Scientist: A tryptophan on one strand of our target, a plant peptidylprolyl isomerase, touches both CDR1 and CDR2 of the starting nanobody.

Target: MGVEKQVIRPGNGPQPRPGQKVTVHCTGYGKNGDLSQKFWSTKDPGQQPFEFTIGKGSVIKGWDEGVLGMQLGEVARLRCSPDYAYGPSGFPAWGIQPNSVLDFEIEVLSAK

Nanobody: QVQLQESGGGLVQPGGSLRLSCAASGFPEPLHLMGWFRQAPGKEREFVAASNILLLATNYADSVKGRFTISTDNAKNTVYLQMNSLNSGDTAVYYCAASTRASSDFDLERTYNYWGQGTQVTVSS

Folding the sequences together gives this model.
Amino acid sequence: MGVEKQVIRPGNGPQPRPGQKVTVHCTGYGKNGDLSQKFWSTKDPGQQPFEFTIGKGSVIKGWDEGVLGMQLGEVARLRCSPDYAYGPSGFPAWGIQPNSVLDFEIEVLSAK
Amino acid sequence: QVQLQESGGGLVQPGGSLRLSCAASGFPEPLHLMGWFRQAPGKEREFVAASNILLLATNYADSVKGRFTISTDNAKNTVYLQMNSLNSGDTAVYYCAASTRASSDFDLERTYNYWGQGTQVTVSS
Repeated sequence: MGVEKQVIRPGNGPQPRPGQKVTVHCTGYGKNGDLSQKFWSTKDPGQQPFEFTIGKGSVIKGWDEGVLGMQLGEVARLRCSPDYAYGPSGFPAWGIQPNSVLDFEIEVLSAK
Repeated sequence: QVQLQESGGGLVQPGGSLRLSCAASGFPEPLHLMGWFRQAPGKEREFVAASNILLLATNYADSVKGRFTISTDNAKNTVYLQMNSLNSGDTAVYYCAASTRASSDFDLERTYNYWGQGTQVTVSS
């Protein structure tokens, strides 16, 4: 079970199609093995909404698969298993331990 | 202290391969973006490849697509550039660059606020 979605606010637009450029706000959780602890947000000072090509393996699996299931305007919390995030390597610079489950709260701002 | 340290440059024949490495150390905050630029003699520095290392997104200049591959080792805070099918047009000093901000503007020099010293790649017969 690679990614589980909990809808926070339903959207009112279509789901993105593979190959589109999707722009999101995102807040990542799971620092030091604690799903309540943030490690990064597009809303942090100096950050901005993030754009990526969906459905093409351009990002971690949890995002690529999870955001495909989200409507334009939707806010959801995506819970990603380690193999859908950073796996056994983790990402020590971000405080992400090996084999961490991560949550991402994502808002889909646009899909083009 | 903050450091981007490149390695792996050298002399190679046309059609050959090289692997560049860039190790990041001493940063006061985690990096979002690491990439490679290059500068040939008498030319402006140009974008080669970049990775959003947190989200694993990769981007390439058109001139290197299919020949160069960027990859990362998150445990070592290191980015690699595998360069295959090298030709004389690839001769340049290759610079590692990094940013503490996530950005879609991966191919702009101003996106990157940290730069390495450069490593020479020379392709000649």

What surrounds it?

Colleague: That is W40, in a largely aromatic site with the target's F39, F50, W63, Y86, F91 and W94. Numbering is sequential along each chain, not by an antibody scheme. Every structure and outcome here comes from computational prediction, not from an assay.

Scientist: Take N52F+L55I. In the binder's CDR2, N52 touches target F50, while L55 packs against W40, F50 and W63 and forms a backbone hydrogen bond with I60.

Colleague: Predicted binding is about unchanged, so the start remains the incumbent, our best so far. F52 still meets F50, and I55 gives up only W40. Another branched hydrophobic residue seems acceptable at 55.

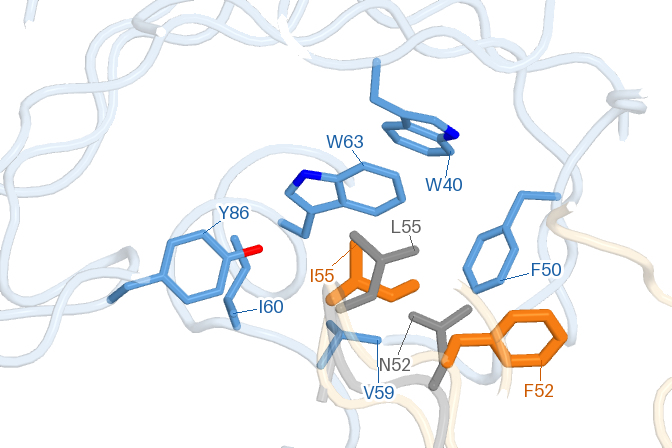
L55I and N52F near target W40, F50 and W63, with old side chains gray, new ones orange and target residues blue. Each close-up shows one of several predicted models, with close polar atoms joined by dashes; a bond that most other predictions lack is treated as absent in the text.

Scientist: And L55V+S104D? S104, in CDR3, grazes target Q48 and E51.

Colleague: Again the prediction is level. V55 keeps F50, W63 and the I60 bond, though binder L54 loses Y86. D104 sits near the like charge of E51, so opposing effects could be cancelling.

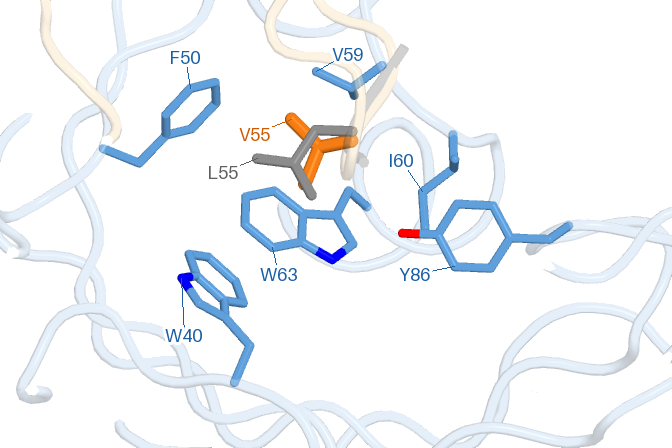
L55V beside target W40, F50, I60 and W63.

Scientist: What about L55N+A102V? A102, in CDR3, hydrogen-bonds through its backbone to target Q47.

Colleague: That mutant is predicted to bind more weakly, with no reliable placement on the target. A polar amide probably suits the aromatic pocket around binder position 55 poorly, but V102 may contribute.

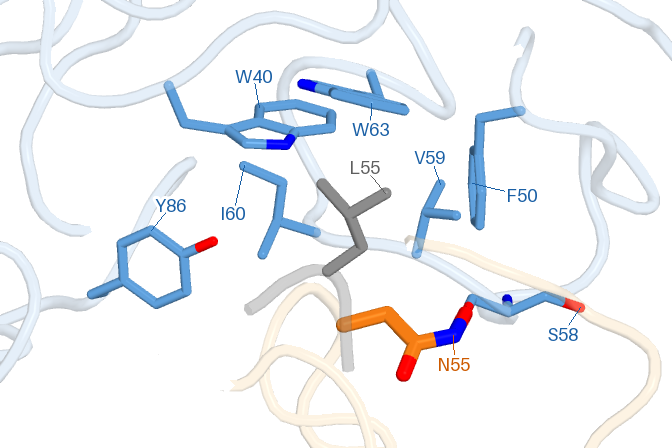
L55N among target W40, F50 and W63.

Scientist: L31I+L55R pairs that pocket position with CDR1's L31, which only brushes target W94.

Colleague: It is predicted to bind more weakly, and its orientation is uncertain. Burying arginine's charge among aromatics is the likelier cost, though L31I isn't separated from it.

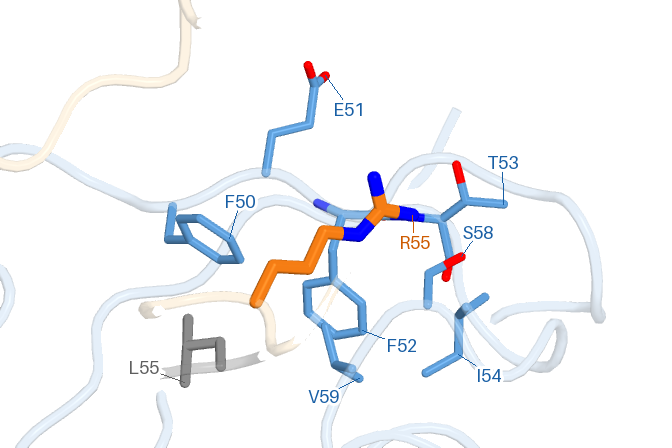
L55R laid onto the earlier design's pose, near target F50, E51 and F52.

Scientist: How about L31P+L54R? CDR2's L54 touches target F39, W40, Y86, F91 and W94, and its backbone hydrogen-bonds to Y86.

Colleague: The prediction is weaker binding, without a trustworthy pose. Arginine would bring charge into a hydrophobic cluster, and proline could distort CDR1.

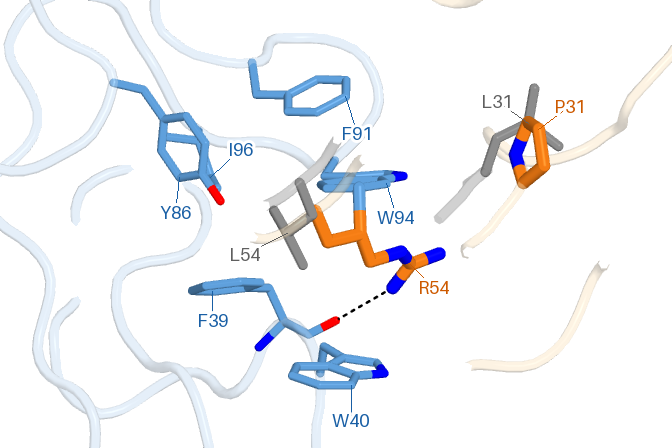
L54R and L31P near target F39, W40, Y86, F91 and W94.

Scientist: Consider H32L+I53L. CDR1's H32 hydrogen-bonds to target W40 and packs against it and W94; CDR2's I53 rests on F91.

Colleague: Predicted binding holds steady, and the incumbent stays. Both leucines retain the packing, so the lost histidine hydrogen bond appears dispensable.

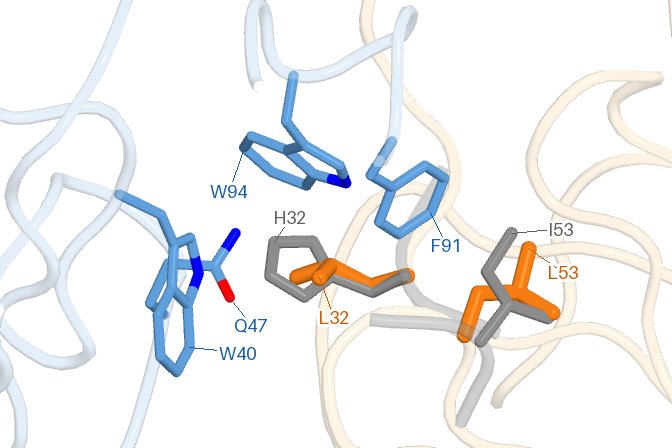
H32L and I53L with target W40, F91 and W94.

Scientist: And I53M+A57T? Besides that F91 contact, this involves CDR2's A57, which shares a backbone hydrogen bond with target S58.

Colleague: This mutant is predicted to bind more tightly and becomes the incumbent. M53 stays on F91, while T57 trades the S58 bond for packing against F50; binder R101 loses G46. Flexible methionine or threonine's extra bulk might fit the rings better.

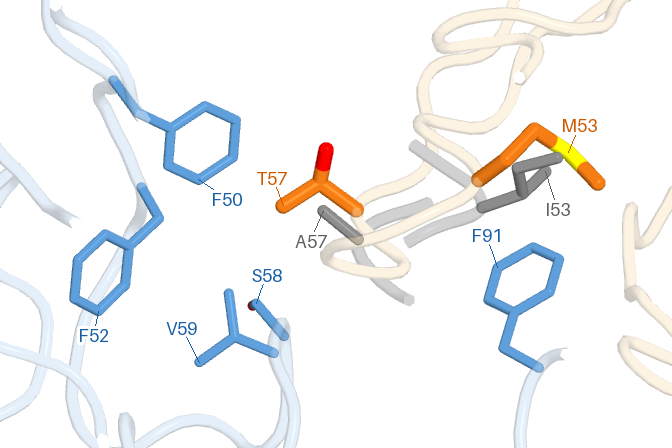
A57T and I53M near target F50, S58 and F91.

Scientist: On that background, what does L31Y+L54Q do? L31 still skims target W94, and L54 touches F39, W40, Y86 and W94.

Colleague: It is predicted to bind much more weakly, with no dependable pose. Glutamine is uncharged, so polarity alone may be costly at 54, unless the bulky tyrosine is responsible.

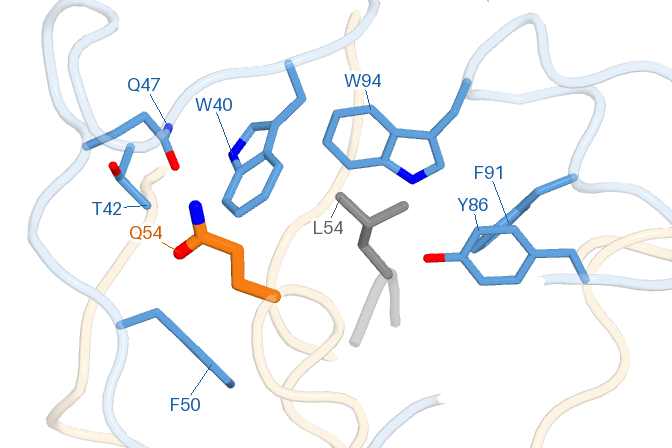
L54Q laid onto the earlier design's pose, among target W40, Y86 and W94.

Scientist: And L31F+L54R, at those same two positions?

Colleague: Also far weaker predicted binding, and no settled placement. Losing L54 is common to three weakened mutants, which suggests it matters, although each also changes 31.

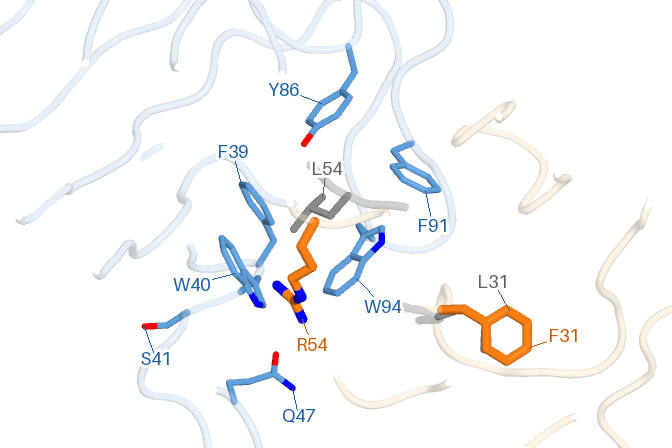
L54R and L31F laid onto the earlier design's pose, near target F39, W40, Y86 and W94.

Scientist: What of L31I+L55V? L31 is marginal at target W94, and L55 lies against W40, F50 and W63.

Colleague: The pair is predicted to bind more tightly and is carried forward. I31 grazes F91; V55 touches F50 and V59 and makes the I60 backbone bond. Binder L54 exchanges F39 and Y86 packing for F50, T57 moves from F50 to S58, and T100 bonds to Q47. Smaller valine may let CDR2 reseat, but neither substitution is isolated.

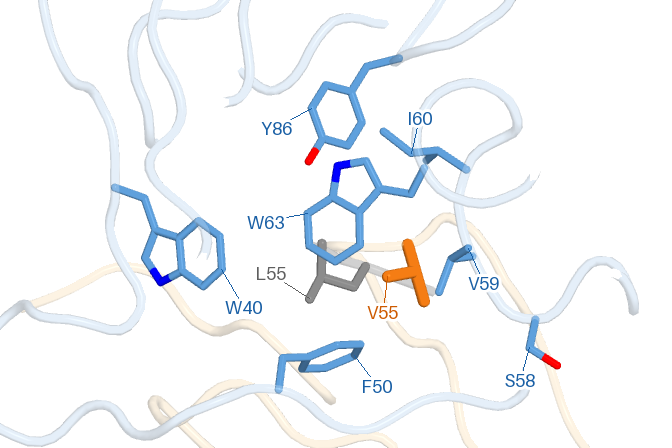
L55V near target F50, V59 and I60.

Scientist: Then P30I+H32L, both in CDR1? P30 touches target A93 and W94, and H32 touches W40 and W94.

Colleague: That is predicted to bind much more tightly, making it the incumbent. I30 and L32 each contact both tryptophans. Binder I31 and framework N74 gain backbone bonds to W94 and A93 respectively, and M53 reaches W94, while L54 leaves F50 and W94. Aliphatic side chains plausibly suit the indole faces, and removing proline may free the loop.

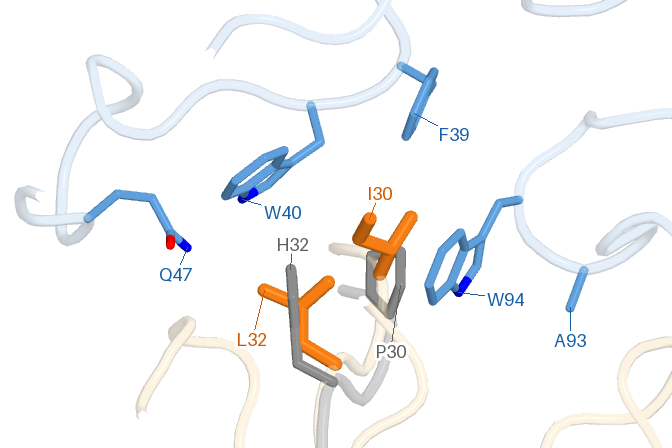
H32L and P30I beside target W40, A93 and W94.

Scientist: How does L54P+L56Y fare? L54 now packs against target W40 and W63 and still bonds to Y86; its neighbor L56 touches I60 and Y86.

Colleague: Predicted binding is much weaker, and the pose is unresolved. Proline could bend CDR2 out of shape, or tyrosine could crowd it.

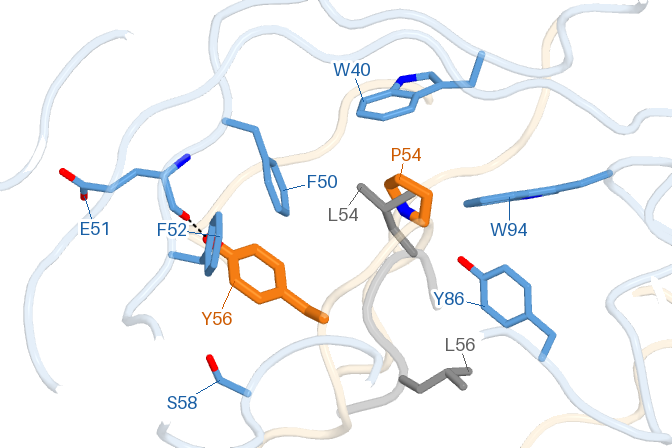
L54P and L56Y near target W40, F50 and Y86.

Scientist: And V55A+L56G? V55 covers target F50 and V59, next to L56 on I60 and Y86.

Colleague: It is predicted to bind far more weakly. A55 keeps V59 and the I60 bond but loses F50, G56 scarcely reaches I60, and binder S104 loses its bond to E51. The loop's backbone bond apparently cannot make up for missing hydrophobic bulk.

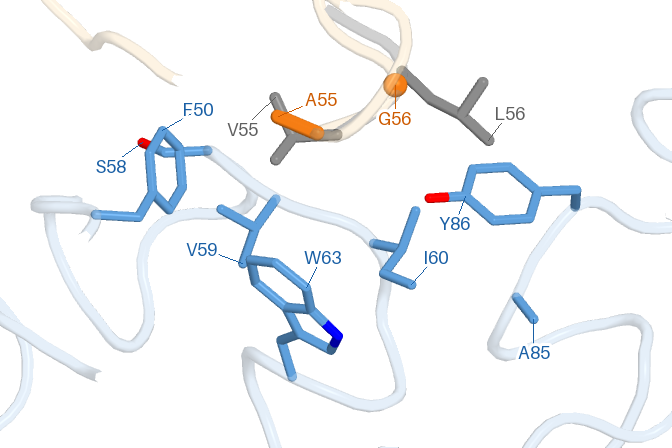
V55A and L56G near target F50, V59, I60 and Y86.

Scientist: What about I31V+S104R? I31's backbone bonds to target W94, and S104 bonds to the backbone of E51.

Colleague: Much weaker binding is predicted, even though R104 forms a salt bridge with E51. V31 loses its bond, binder L32 leaves W94, L56 leaves Y86, and N74 loses a bond to G90. Some packing appears elsewhere, but the charge pair may come at the price of overall fit.

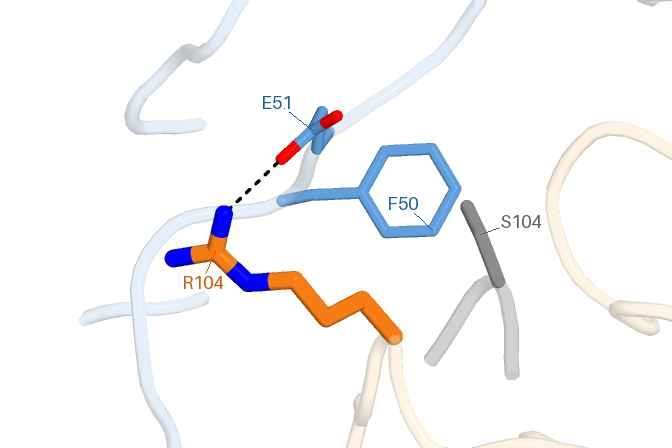
S104R beside target F50 and E51.

Scientist: Take N113D alone. This CDR3 asparagine has no persistent target contact.

Colleague: The mutant is predicted to bind more weakly. D113 makes no steady contact either, so the interface offers no explanation.

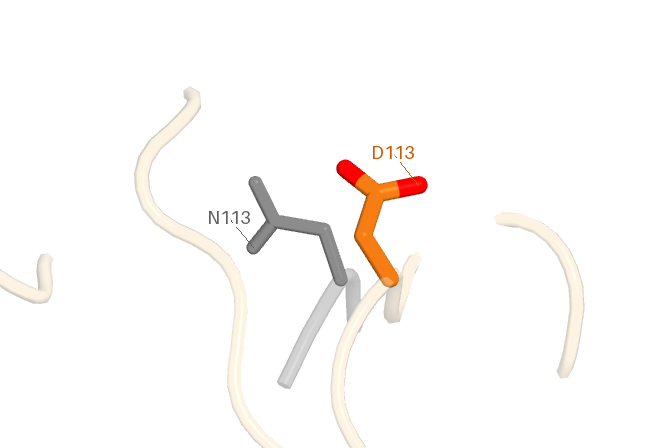
N113D, with no target residue close enough to draw.

Scientist: And I30D+T100I? I30 lies against target W40 and W94, and CDR3's T100 bonds through its backbone to Q47.

Colleague: That is predicted to bind much more weakly. I100 preserves the Q47 bond, but D30 loses W40 and binder I31 loses its W94 bond, despite gains at L54 and R101. A carboxylate beside the tryptophans is the likelier problem.

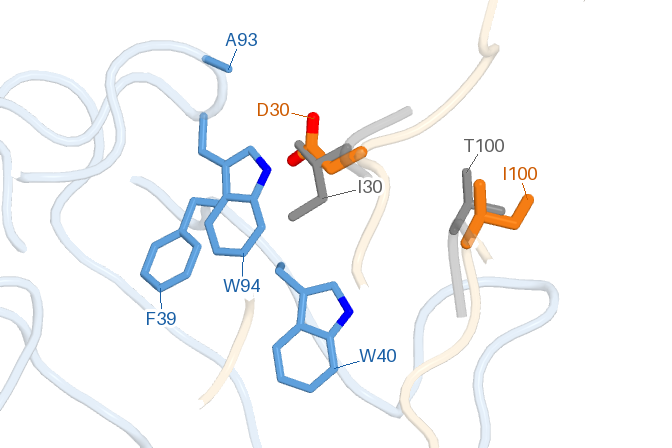
I30D and T100I, with target F39, W40, A93 and W94.

Scientist: How about M53L+A102L? M53 touches target F91 and W94; A102 touches W40 and F50 and bonds to Q47.

Colleague: The prediction is weaker binding. Both leucines keep those contacts, and binder L54 and R101 gain some, but I31 and S104 lose their bonds to W94 and E51. Extra bulk at 102 may shift the binder.

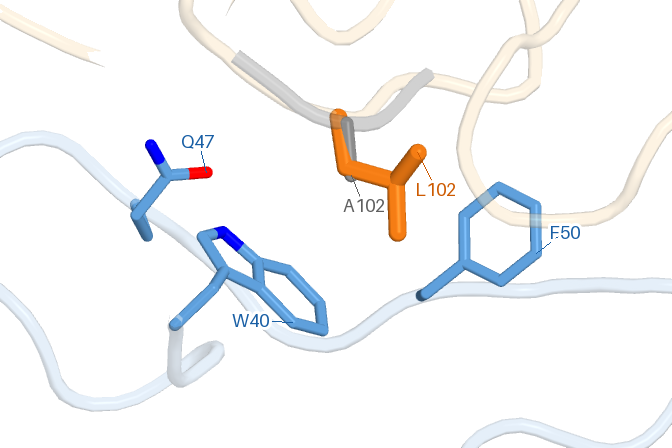
A102L near target W40, Q47 and F50.

Scientist: What does F106V do? This CDR3 phenylalanine makes no lasting contact with the target.

Colleague: It is predicted to bind more tightly and takes over as incumbent. V106 makes none either, but binder R101 gains a hydrogen bond to the backbone of target G46. That bond also appears in weaker mutants, so an indirect effect on loop shape is only a guess.

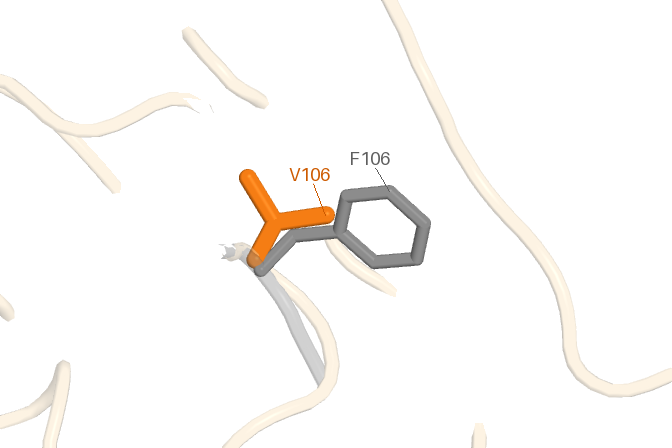
F106V, with no target residue near enough to show.

Scientist: And M53H+A102Y? M53 still lies against target F91 and W94, and A102 against F50.

Colleague: It is predicted to bind far more weakly. The new rings keep those partners and binder L54 gains W94, but L32 leaves W94, V55 loses its I60 bond and S104 its E51 bond. Tyrosine may wedge the surfaces apart, or histidine may be too polar.

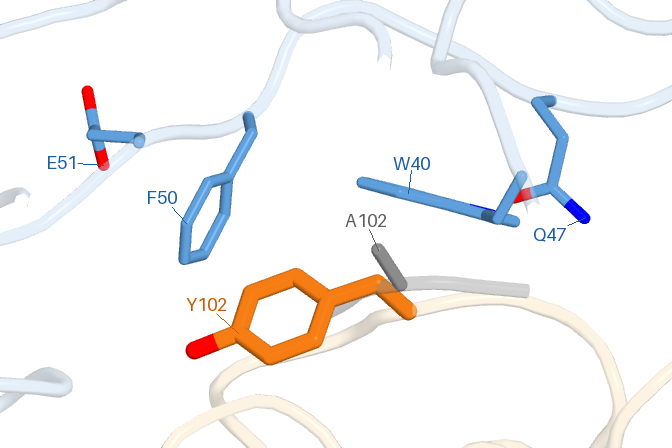
A102Y near target W40, Q47, F50 and E51.

Scientist: Which design comes out best overall?

Colleague: The one carrying P30I+L31I+H32L+I53M+L55V+A57T+F106V. It is predicted to bind much more tightly than the start, with a confidently modelled interface.

Its sequence is: QVQLQESGGGLVQPGGSLRLSCAASGFPEIILLMGWFRQAPGKEREFVAASNMLVLTTNYADSVKGRFTISTDNAKNTVYLQMNSLNSGDTAVYYCAASTRASSDVDLERTYNYWGQGTQVTVSS

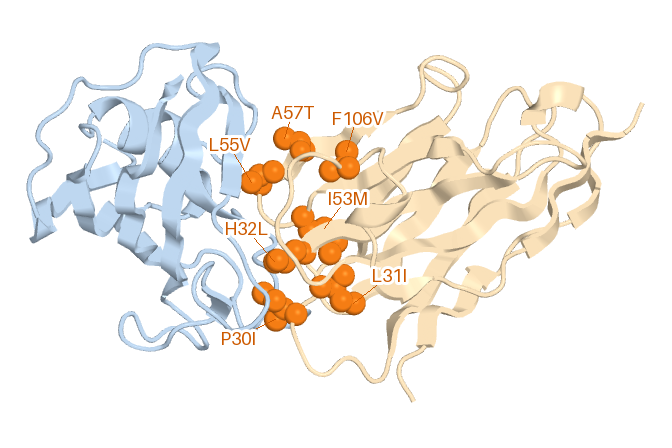
The final complex, with the target pale blue, the binder pale orange and side chains that differ from the start as orange spheres.

Scientist: So what does this target want from a binder?

Colleague: The predictions favor aliphatic side chains against its aromatic rings. Binder I30 and L32 cover target W40 and W94, and M53 meets F91 and W94. L54 sits against W40 and W63, a branched hydrophobic residue at 55 against F50, V59 and W63, and L56 against I60 and Y86. Hydrogen bonds involving backbone secure this packing: binder I31 to target W94, L54 to Y86, V55 to I60, N74 to G90 and A93, T100 to Q47, R101 to G46 and S104 to E51. Small residues are favored at 102 and 104.

They disfavor charge at binder position 30, polar or charged residues at 54 and 55, proline at 54, stripping the bulk from 55 and 56, and enlarging 102. Most of that evidence comes from paired substitutions, so single-position lessons are inferences. The isolated changes at 106 and 113 show that residues away from the target can also move predicted binding.